# Mutational analysis of a nanobody designed against a cupin domain

The starting design is a 113-residue nanobody that sits across strands and loops of its target, a cupin type-2 domain-containing protein from a Cyclobacteriaceae bacterium. All structures and binding effects described here are computed predictions, not experimental measurements.

Target sequence: MAIRLITDVKSSDLNIKKIFKSDSCETLLFKLKKGEEIPNHVTQKKALLIMHKGKVVFHINTTDIELISGNTYEIPKDEVHNVKARADAIFFIVR

Starting design: DVQLVESGGGLVQPGGSLRLSCAASESISIFDPMAWYRQGPGEQRELVAVIWGDGTARYADSVKGRFTISRDNAKNMVYLLMSNLRPEDTAVYYCNRLYGEPWGQGTQVTVSS

Modelled complex:
Amino acid sequence: MAIRLITDVKSSDLNIKKIFKSDSCETLLFKLKKGEEIPNHVTQKKALLIMHKGKVVFHINTTDIELISGNTYEIPKDEVHNVKARADAIFFIVR
Amino acid sequence: DVQLVESGGGLVQPGGSLRLSCAASESISIFDPMAWYRQGPGEQRELVAVIWGDGTARYADSVKGRFTISRDNAKNMVYLLMSNLRPEDTAVYYCNRLYGEPWGQGTQVTVSS
Repeated sequence: MAIRLITDVKSSDLNIKKIFKSDSCETLLFKLKKGEEIPNHVTQKKALLIMHKGKVVFHINTTDIELISGNTYEIPKDEVHNVKARADAIFFIVR
Repeated sequence: DVQLVESGGGLVQPGGSLRLSCAASESISIFDPMAWYRQGPGEQRELVAVIWGDGTARYADSVKGRFTISRDNAKNMVYLLMSNLRPEDTAVYYCNRLYGEPWGQGTQVTVSS
């Protein structure tokens, strides 16, 4: 049985790790310290952001959206966005 | 379908330097984060470095301070400057969009005394 504790997932300090992949989807884990950010980028596929812990501000199309634990957000493909951590944060991207 | 061709690998002594290049067949958007990965003998492919469009770079702990990732979007190129190489850096190195597919052939780096 492969049980994993999310907080023990060793990143290479790149803040990003693919934790699951199947033929049809993948899940990325993001871990950010307060004040860190994911710079402007797009996703090649529509994605679901799932906030696990902390607080981030998600910026898309001149709009800032605060996301906290339990919130989800659908990220449209090819739309430029960034993420800034307001507290130590853990979130998943499913795509 | 973007094709990625890695080059610049070779045999180098410990403490040496190499500069890897990655040529893309099509324009790479500044909004596509680019990355270098490596795969040692019998190991899984691991993320080594990522560079975002604004120039922000992040590195695996094992290479931080020794490797530098860069990109030249006008030339559709991504680079990895590797300094102070160690035997454990021996691997096939691959370039891609962050968690992208498909993979190129890679370029072999061998660090041997």

Numbering is sequential along each chain, without an antibody scheme. In the binder's CDR1, Phe31 lies against the target's Asn40–Val42 loop. In CDR2, Trp52 meets target Ile16, Ile38, Pro39 and His41, while Arg58 joins framework Leu47 against target Leu14. In CDR3, Tyr99 covers target Ile16 and Leu28, and Glu101 forms a salt bridge with target Lys21.

Each variant is compared with the parent sequence, the best design up to that point. Mutated residues belong to the binder, and their contact partners to the target.

## 1. Y99F

Tyr99 contacts Ile16 and Leu28, and its backbone hydrogen-bonds to Arg95. The predicted effect of Y99F on binding is favorable, and the variant becomes the parent sequence. Phe99 keeps these contacts and adds Lys18, although binder Asp32 loses a hydrogen bond to Gln44. This largely nonpolar patch probably suits a ring with no hydroxyl to desolvate.

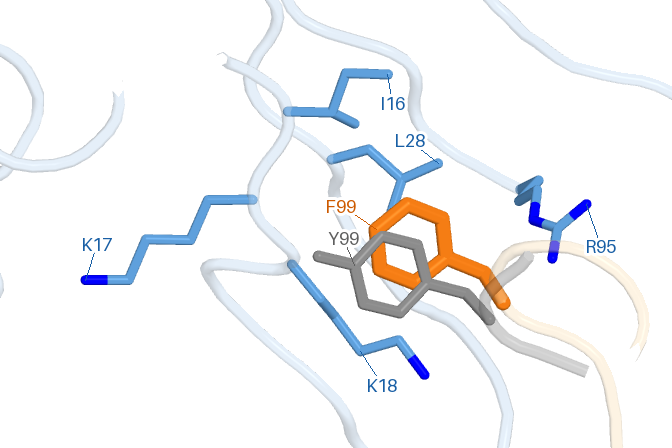
Y99F, with the old side chain gray, the new one orange, and target Ile16, Lys17, Lys18, Leu28 and Arg95 blue. Here and below, any dashes link polar atoms that lie close in one sampled model; the text goes by what most predictions agree on, which may be fewer bonds.

## 2. F31Y+F99D

Phe31 touches Asn40, His41, Val42 and Val80, while Phe99 covers Ile16, Lys18 and Leu28. Predicted binding is impaired. Tyr31 preserves the loop contacts, but Asp99 leaves its patch for hydrogen bonds to Thr43 and the Gln44 backbone and a salt bridge with Arg95. These polar links may not repay the lost nonpolar burial.

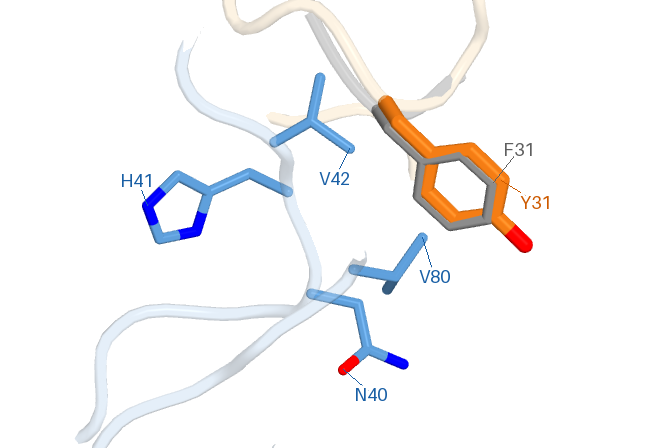
F31Y beside target Asn40, His41, Val42 and Val80.

## 3. F99I

Phe99 spans Ile16, Lys18 and Leu28. F99I is expected to make the binder far inferior to the parent sequence. Ile99 touches Leu28 and Arg95 but misses Ile16 and Lys18. Hydrophobicity alone seems insufficient without the reach and flat face of a ring.

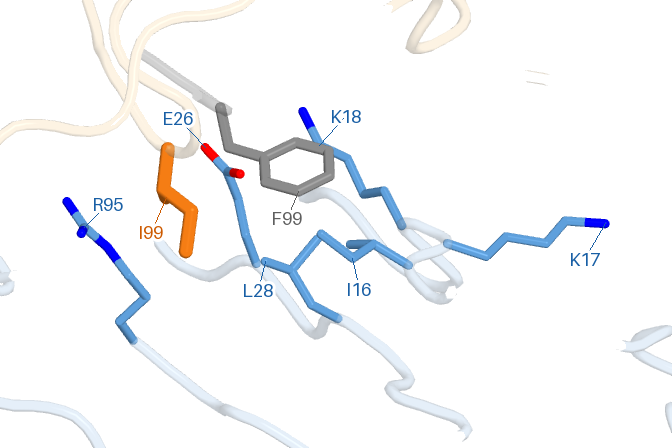
F99I among target Ile16, Lys18, Leu28 and Arg95.

## 4. L98T+F99N+E101D

Leu98 grazes Ile16, Gln44 and Arg95, Phe99 occupies its nonpolar patch, and Glu101 pairs with Lys21. The computed effect is strongly unfavorable. Asp101 keeps the salt bridge and the Thr98 backbone bonds to Arg95, but Asn99 turns toward Thr43 and Gln44. Vacating the patch is a plausible cause, though the mutations are not separated.

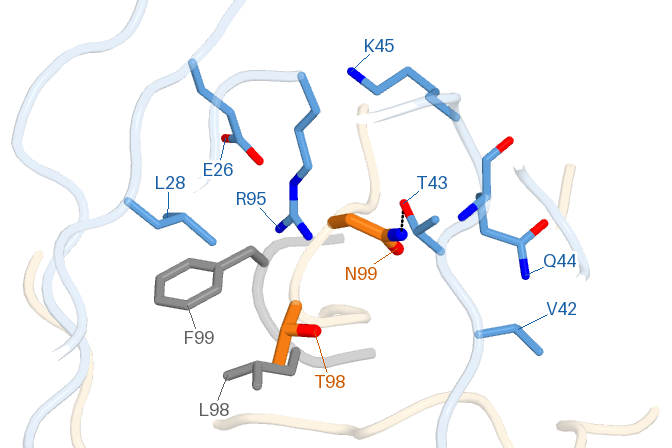
F99N and L98T near target Leu28, Thr43, Gln44 and Arg95.

## 5. W52I+A57N+R58Y

Trp52 contacts Ile16, Ile38, Pro39 and His41, Ala57 brushes Asp13, and Arg58 rests against Asp13 and Leu14. Modelled binding is severely impaired. The variant cannot be placed reliably on the target, so no contacts are available to explain the loss.

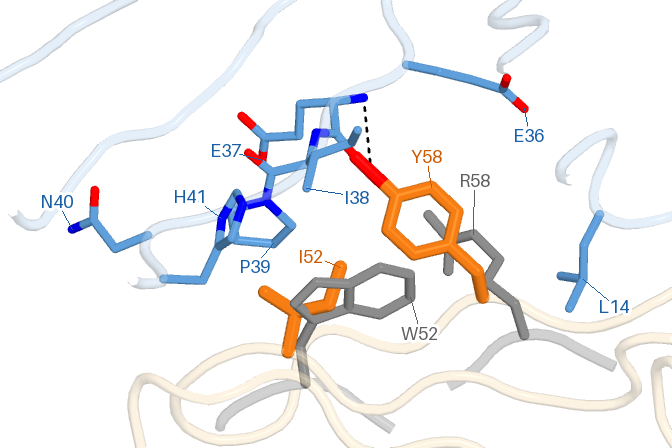
R58Y and W52I with target Leu14, Glu36, Ile38, Pro39 and His41.

## 6. D32V+T56S

Asp32 lightly contacts Val42, and Thr56 leans on Pro39. D32V+T56S is predicted to leave the binder on par with the parent sequence, which is retained. Val32 skims Val42 and Gln44, and Ser56 keeps only faint contact with Pro39. Both positions appear peripheral.

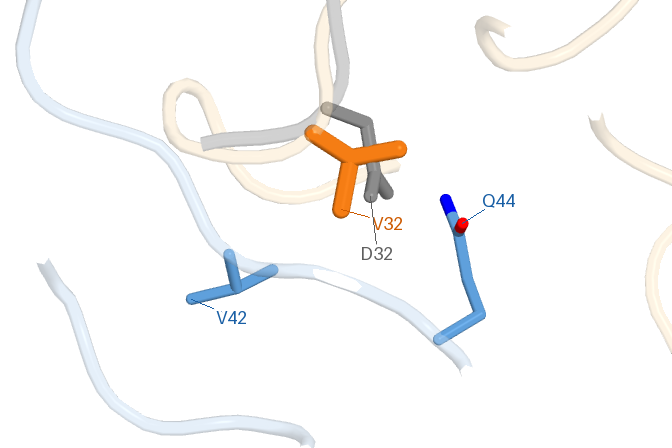
D32V near target Val42 and Gln44.

## 7. F31Y+V50F

Phe31 lies along Asn40–Val42 and Val80, while Val50 scarcely reaches Leu14. The predicted effect is favorable, and both mutations are carried forward. Tyr31 keeps the existing contacts, and Phe50 settles against Leu14 and Ile16. Binder Pro33 and Thr56 lose their contacts, as does the Phe99 backbone with Arg95. Better filling of the space beside Leu14 may outweigh these losses, but neither mutation is tested alone.

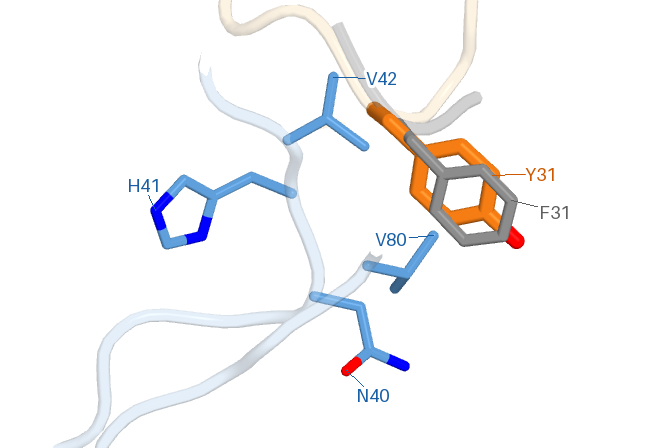
F31Y with target Asn40, His41, Val42 and Val80.

## 8. D32V+P33A+Y59H

Asp32 grazes Val42 and Gln44, Pro33 has no stable partner, and the Tyr59 backbone hydrogen-bonds to Asp13. Computed binding is improved, and this variant becomes the parent sequence. The new residues make essentially the same contacts as the old, which leaves the gain unexplained.

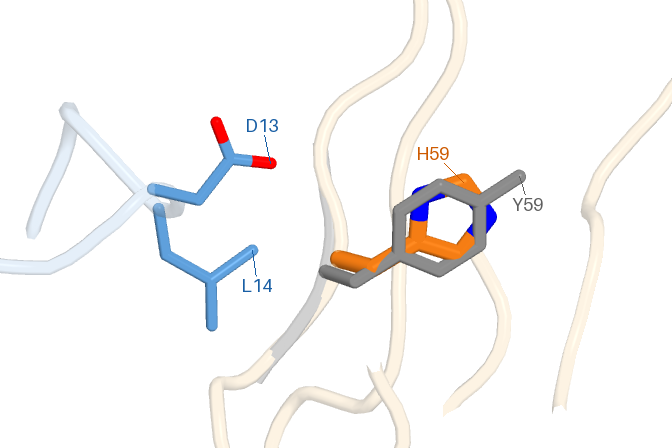
Y59H beside target Asp13 and Leu14.

## 9. Y31H+W52D+R97Q

Tyr31 holds the Asn40–Val42 loop, Trp52 bridges Ile16 and the Pro39 region, and Arg97 brushes Gln44. The mutations are predicted to make the binder far inferior to the parent sequence. The binder shifts, leaving His31 with only Val80, Asp52 just reaching Pro39, and Gln97 marginal. Replacing a large aromatic with a charge on a mostly nonpolar surface probably contributes.

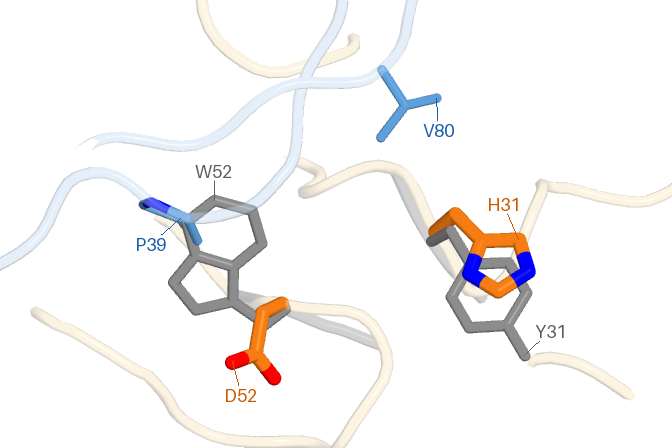
Y31H and W52D near target Pro39 and Val80, with the old binder superimposed on the new pose.

## 10. Y31F+F50V+W52F

Tyr31 lines the Asn40–Val42 loop, while Phe50 and Trp52 share Ile16 among their partners. The modelled effect is strongly unfavorable. Phe31 loses His41, Val50 only grazes Leu14, and neither Val50 nor Phe52 reaches Ile16. Uncovering Ile16 likely costs more than new hydrogen bonds from binder Arg58 to Asn15 and the Glu37 backbone return.

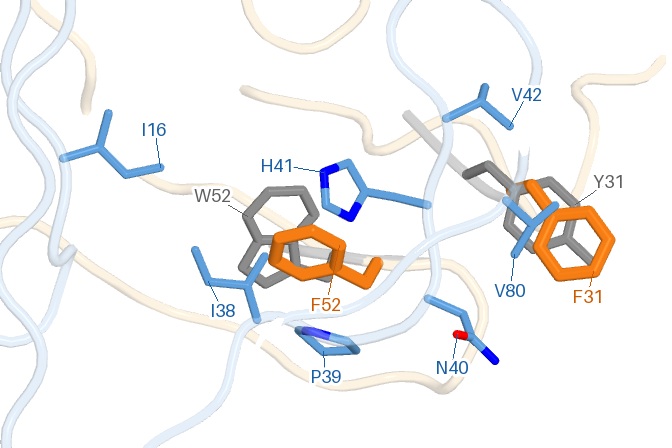
Y31F and W52F with target Ile16, Ile38, Pro39, His41 and Val80.

## 11. W52G

Trp52 lies against Ile16, Ile38, Pro39 and His41. Predicted binding of the W52G variant is severely impaired. Gly52 retains only slight contact with Pro39, the binder shifts, and its Tyr31 loses Asn40, His41 and the backbone hydrogen bond with Val42. This single mutation suggests that the tryptophan both buries surface and holds CDR1 in register.

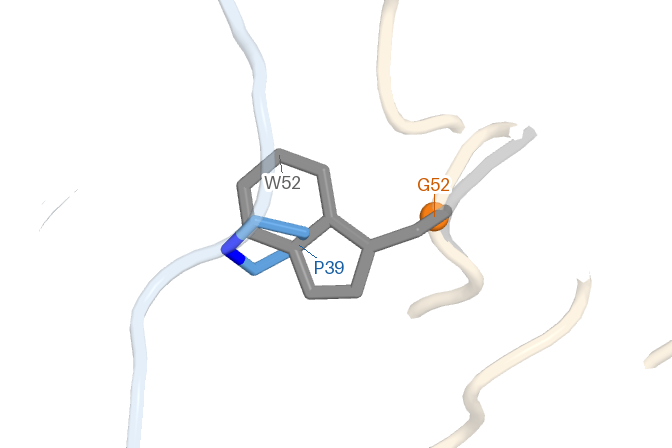
W52G near target Pro39, with the old binder superimposed on the new pose.

## 12. Y31F+H59F+F99E

Tyr31 contacts the Asn40–Val42 loop, the His59 backbone bonds to Asp13, and Phe99 covers Ile16, Lys17, Lys18 and Leu28. The variant is expected to be far inferior to the parent sequence. Phe31 and Phe59 preserve their contacts. Glu99 gains a salt bridge with Lys18 but gives up Ile16 and Lys17, and binder Trp52 also loses Ile16. Charge pairing again seems a poor substitute for the ring.

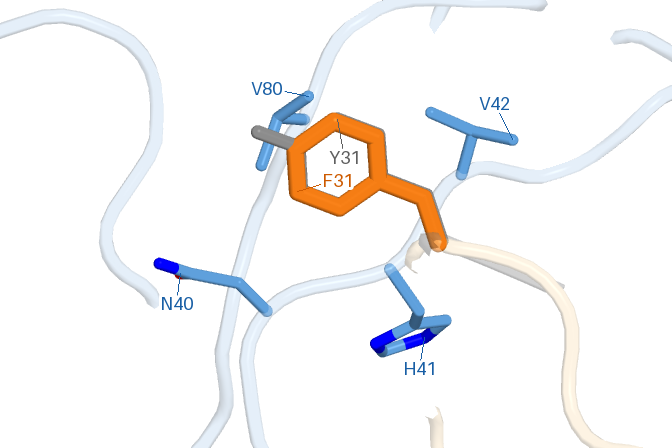
Y31F beside target Asn40, His41, Val42 and Val80.

## 13. Y31W+R58N+L98I

Tyr31 sits on the same loop, Arg58 contacts Asp13 and Leu14 and pairs with Glu36, and Leu98 skims Ile16. The predicted effect is strongly unfavorable. Trp31 keeps the loop contacts and Ile98 remains marginal, but Asn58 only brushes Leu14. Binder His59 and Lys64 also lose contacts with Asp13, suggesting that this acidic edge prefers a long, positive side chain at 58.

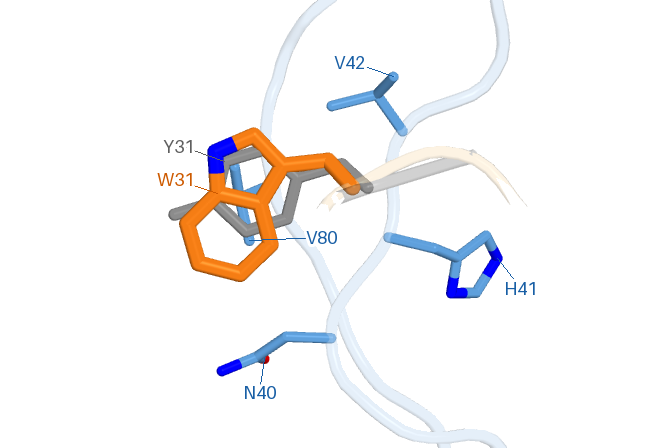
Y31W beside target Asn40, His41, Val42 and Val80.

## 14. Y31S+F50L+R97G

Tyr31 touches Asn40–Val42 and Val80, Phe50 covers Leu14 and Ile16, and Arg97 grazes Gln44. Computed binding is greatly impaired. Ser31 keeps the backbone bond with Val42 but loses Asn40 and Val80, Leu50 misses Ile16, and Gly97 has no stable partner. The smaller side chains probably bury too little surface.

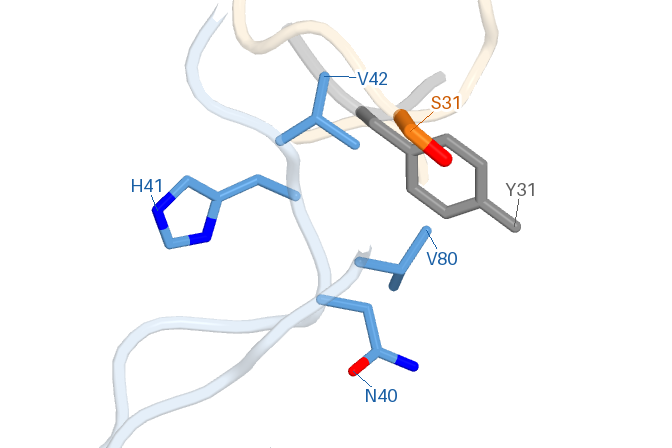
Y31S beside target Asn40, His41, Val42 and Val80.

## 15. F50V+D54I+E101I

Phe50 contacts Leu14 and Ile16, Asp54 rests on Pro39, and Glu101 pairs with Lys21. These mutations are predicted to leave the binder far inferior to the parent sequence. Val50 hardly reaches Leu14, and neither isoleucine makes lasting contact. Lost packing and the missing salt bridge may both contribute.

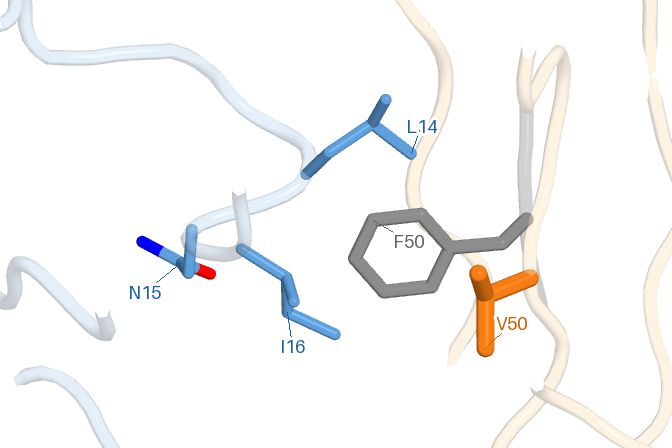
F50V near target Leu14, Asn15 and Ile16.

## 16. D54E+F99L

Asp54 touches Pro39, and Phe99 spans Ile16–Lys18 and Leu28. The modelled effect is strongly unfavorable. Glu54 still meets Pro39, whereas Leu99 retains only Leu28. The resemblance to F99I suggests that losing the ring is the main cost.

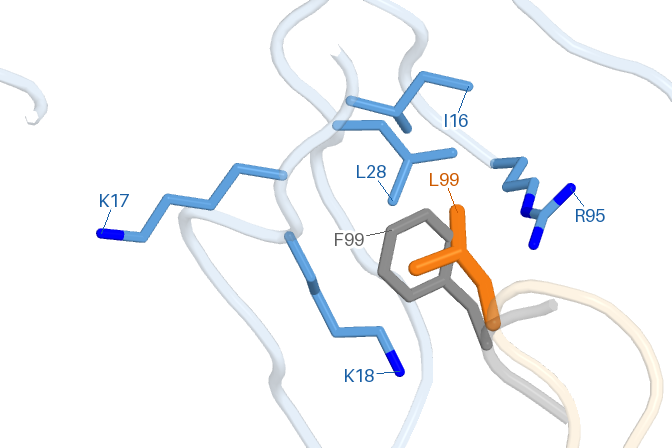
F99L among target Ile16, Lys17, Lys18, Leu28 and Arg95.

## 17. R58L+L98H

Arg58 engages Asp13, Leu14 and Glu36, while Leu98 lightly touches Ile16. Predicted binding is severely impaired. No dependable bound arrangement emerges, so a role for the Glu36 salt bridge remains conjecture.

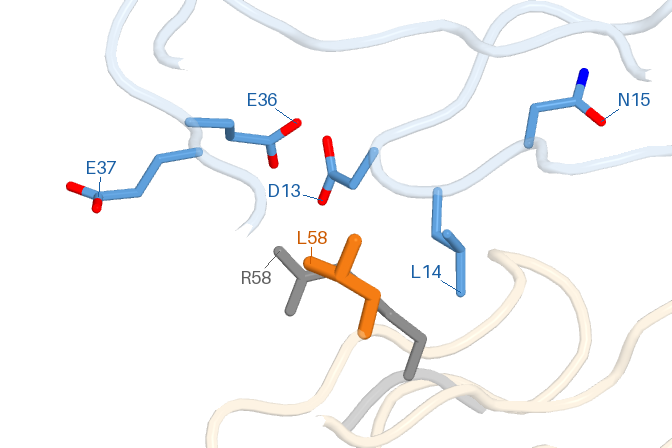
R58L near target Asp13, Leu14 and Glu36.

## Final design and target preferences

The best design is variant 8, which carries F31Y+D32V+P33A+V50F+Y59H+Y99F and is predicted to bind far better than the starting design.

Final sequence: DVQLVESGGGLVQPGGSLRLSCAASESISIYVAMAWYRQGPGEQRELVAFIWGDGTARHADSVKGRFTISRDNAKNMVYLLMSNLRPEDTAVYYCNRLFGEPWGQGTQVTVSS

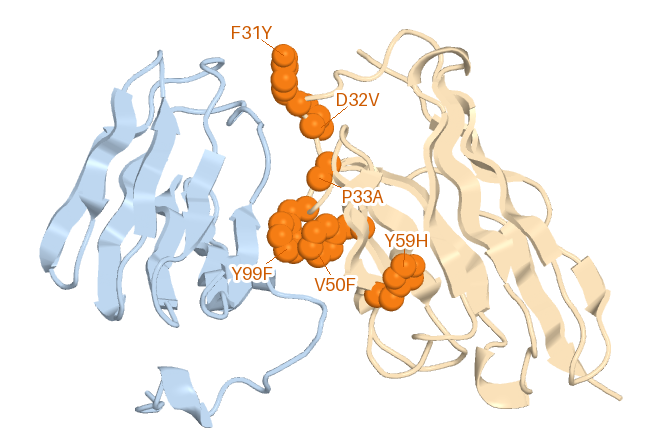
The final complex, with the target pale blue, the binder pale orange, and side chains that differ from the start as orange spheres.

The predictions favor aromatic side chains around target Ile16. Single mutations give the firmest support to binder Trp52, which also reaches Ile38, Pro39 and His41, and Phe99, which extends over Lys17, Lys18 and Leu28. Combined mutations point to Phe50 over target Leu14 and Ile16, and to a ring at binder position 31, tyrosine in the best design, along the Asn40–Val42 loop.

Around this core, the predictions favor keeping complementary charges, although none is tested alone: binder Arg58 with target Glu36, Lys64 with Asp13, and Glu101 with Lys21. Binder positions 32, 33, 56 and 59 appear more tolerant. The changes to avoid are smaller side chains at 50 or 52, removal of Arg58, and aliphatic, amide or acidic residues at 99, even when they offer a new hydrogen bond or salt bridge.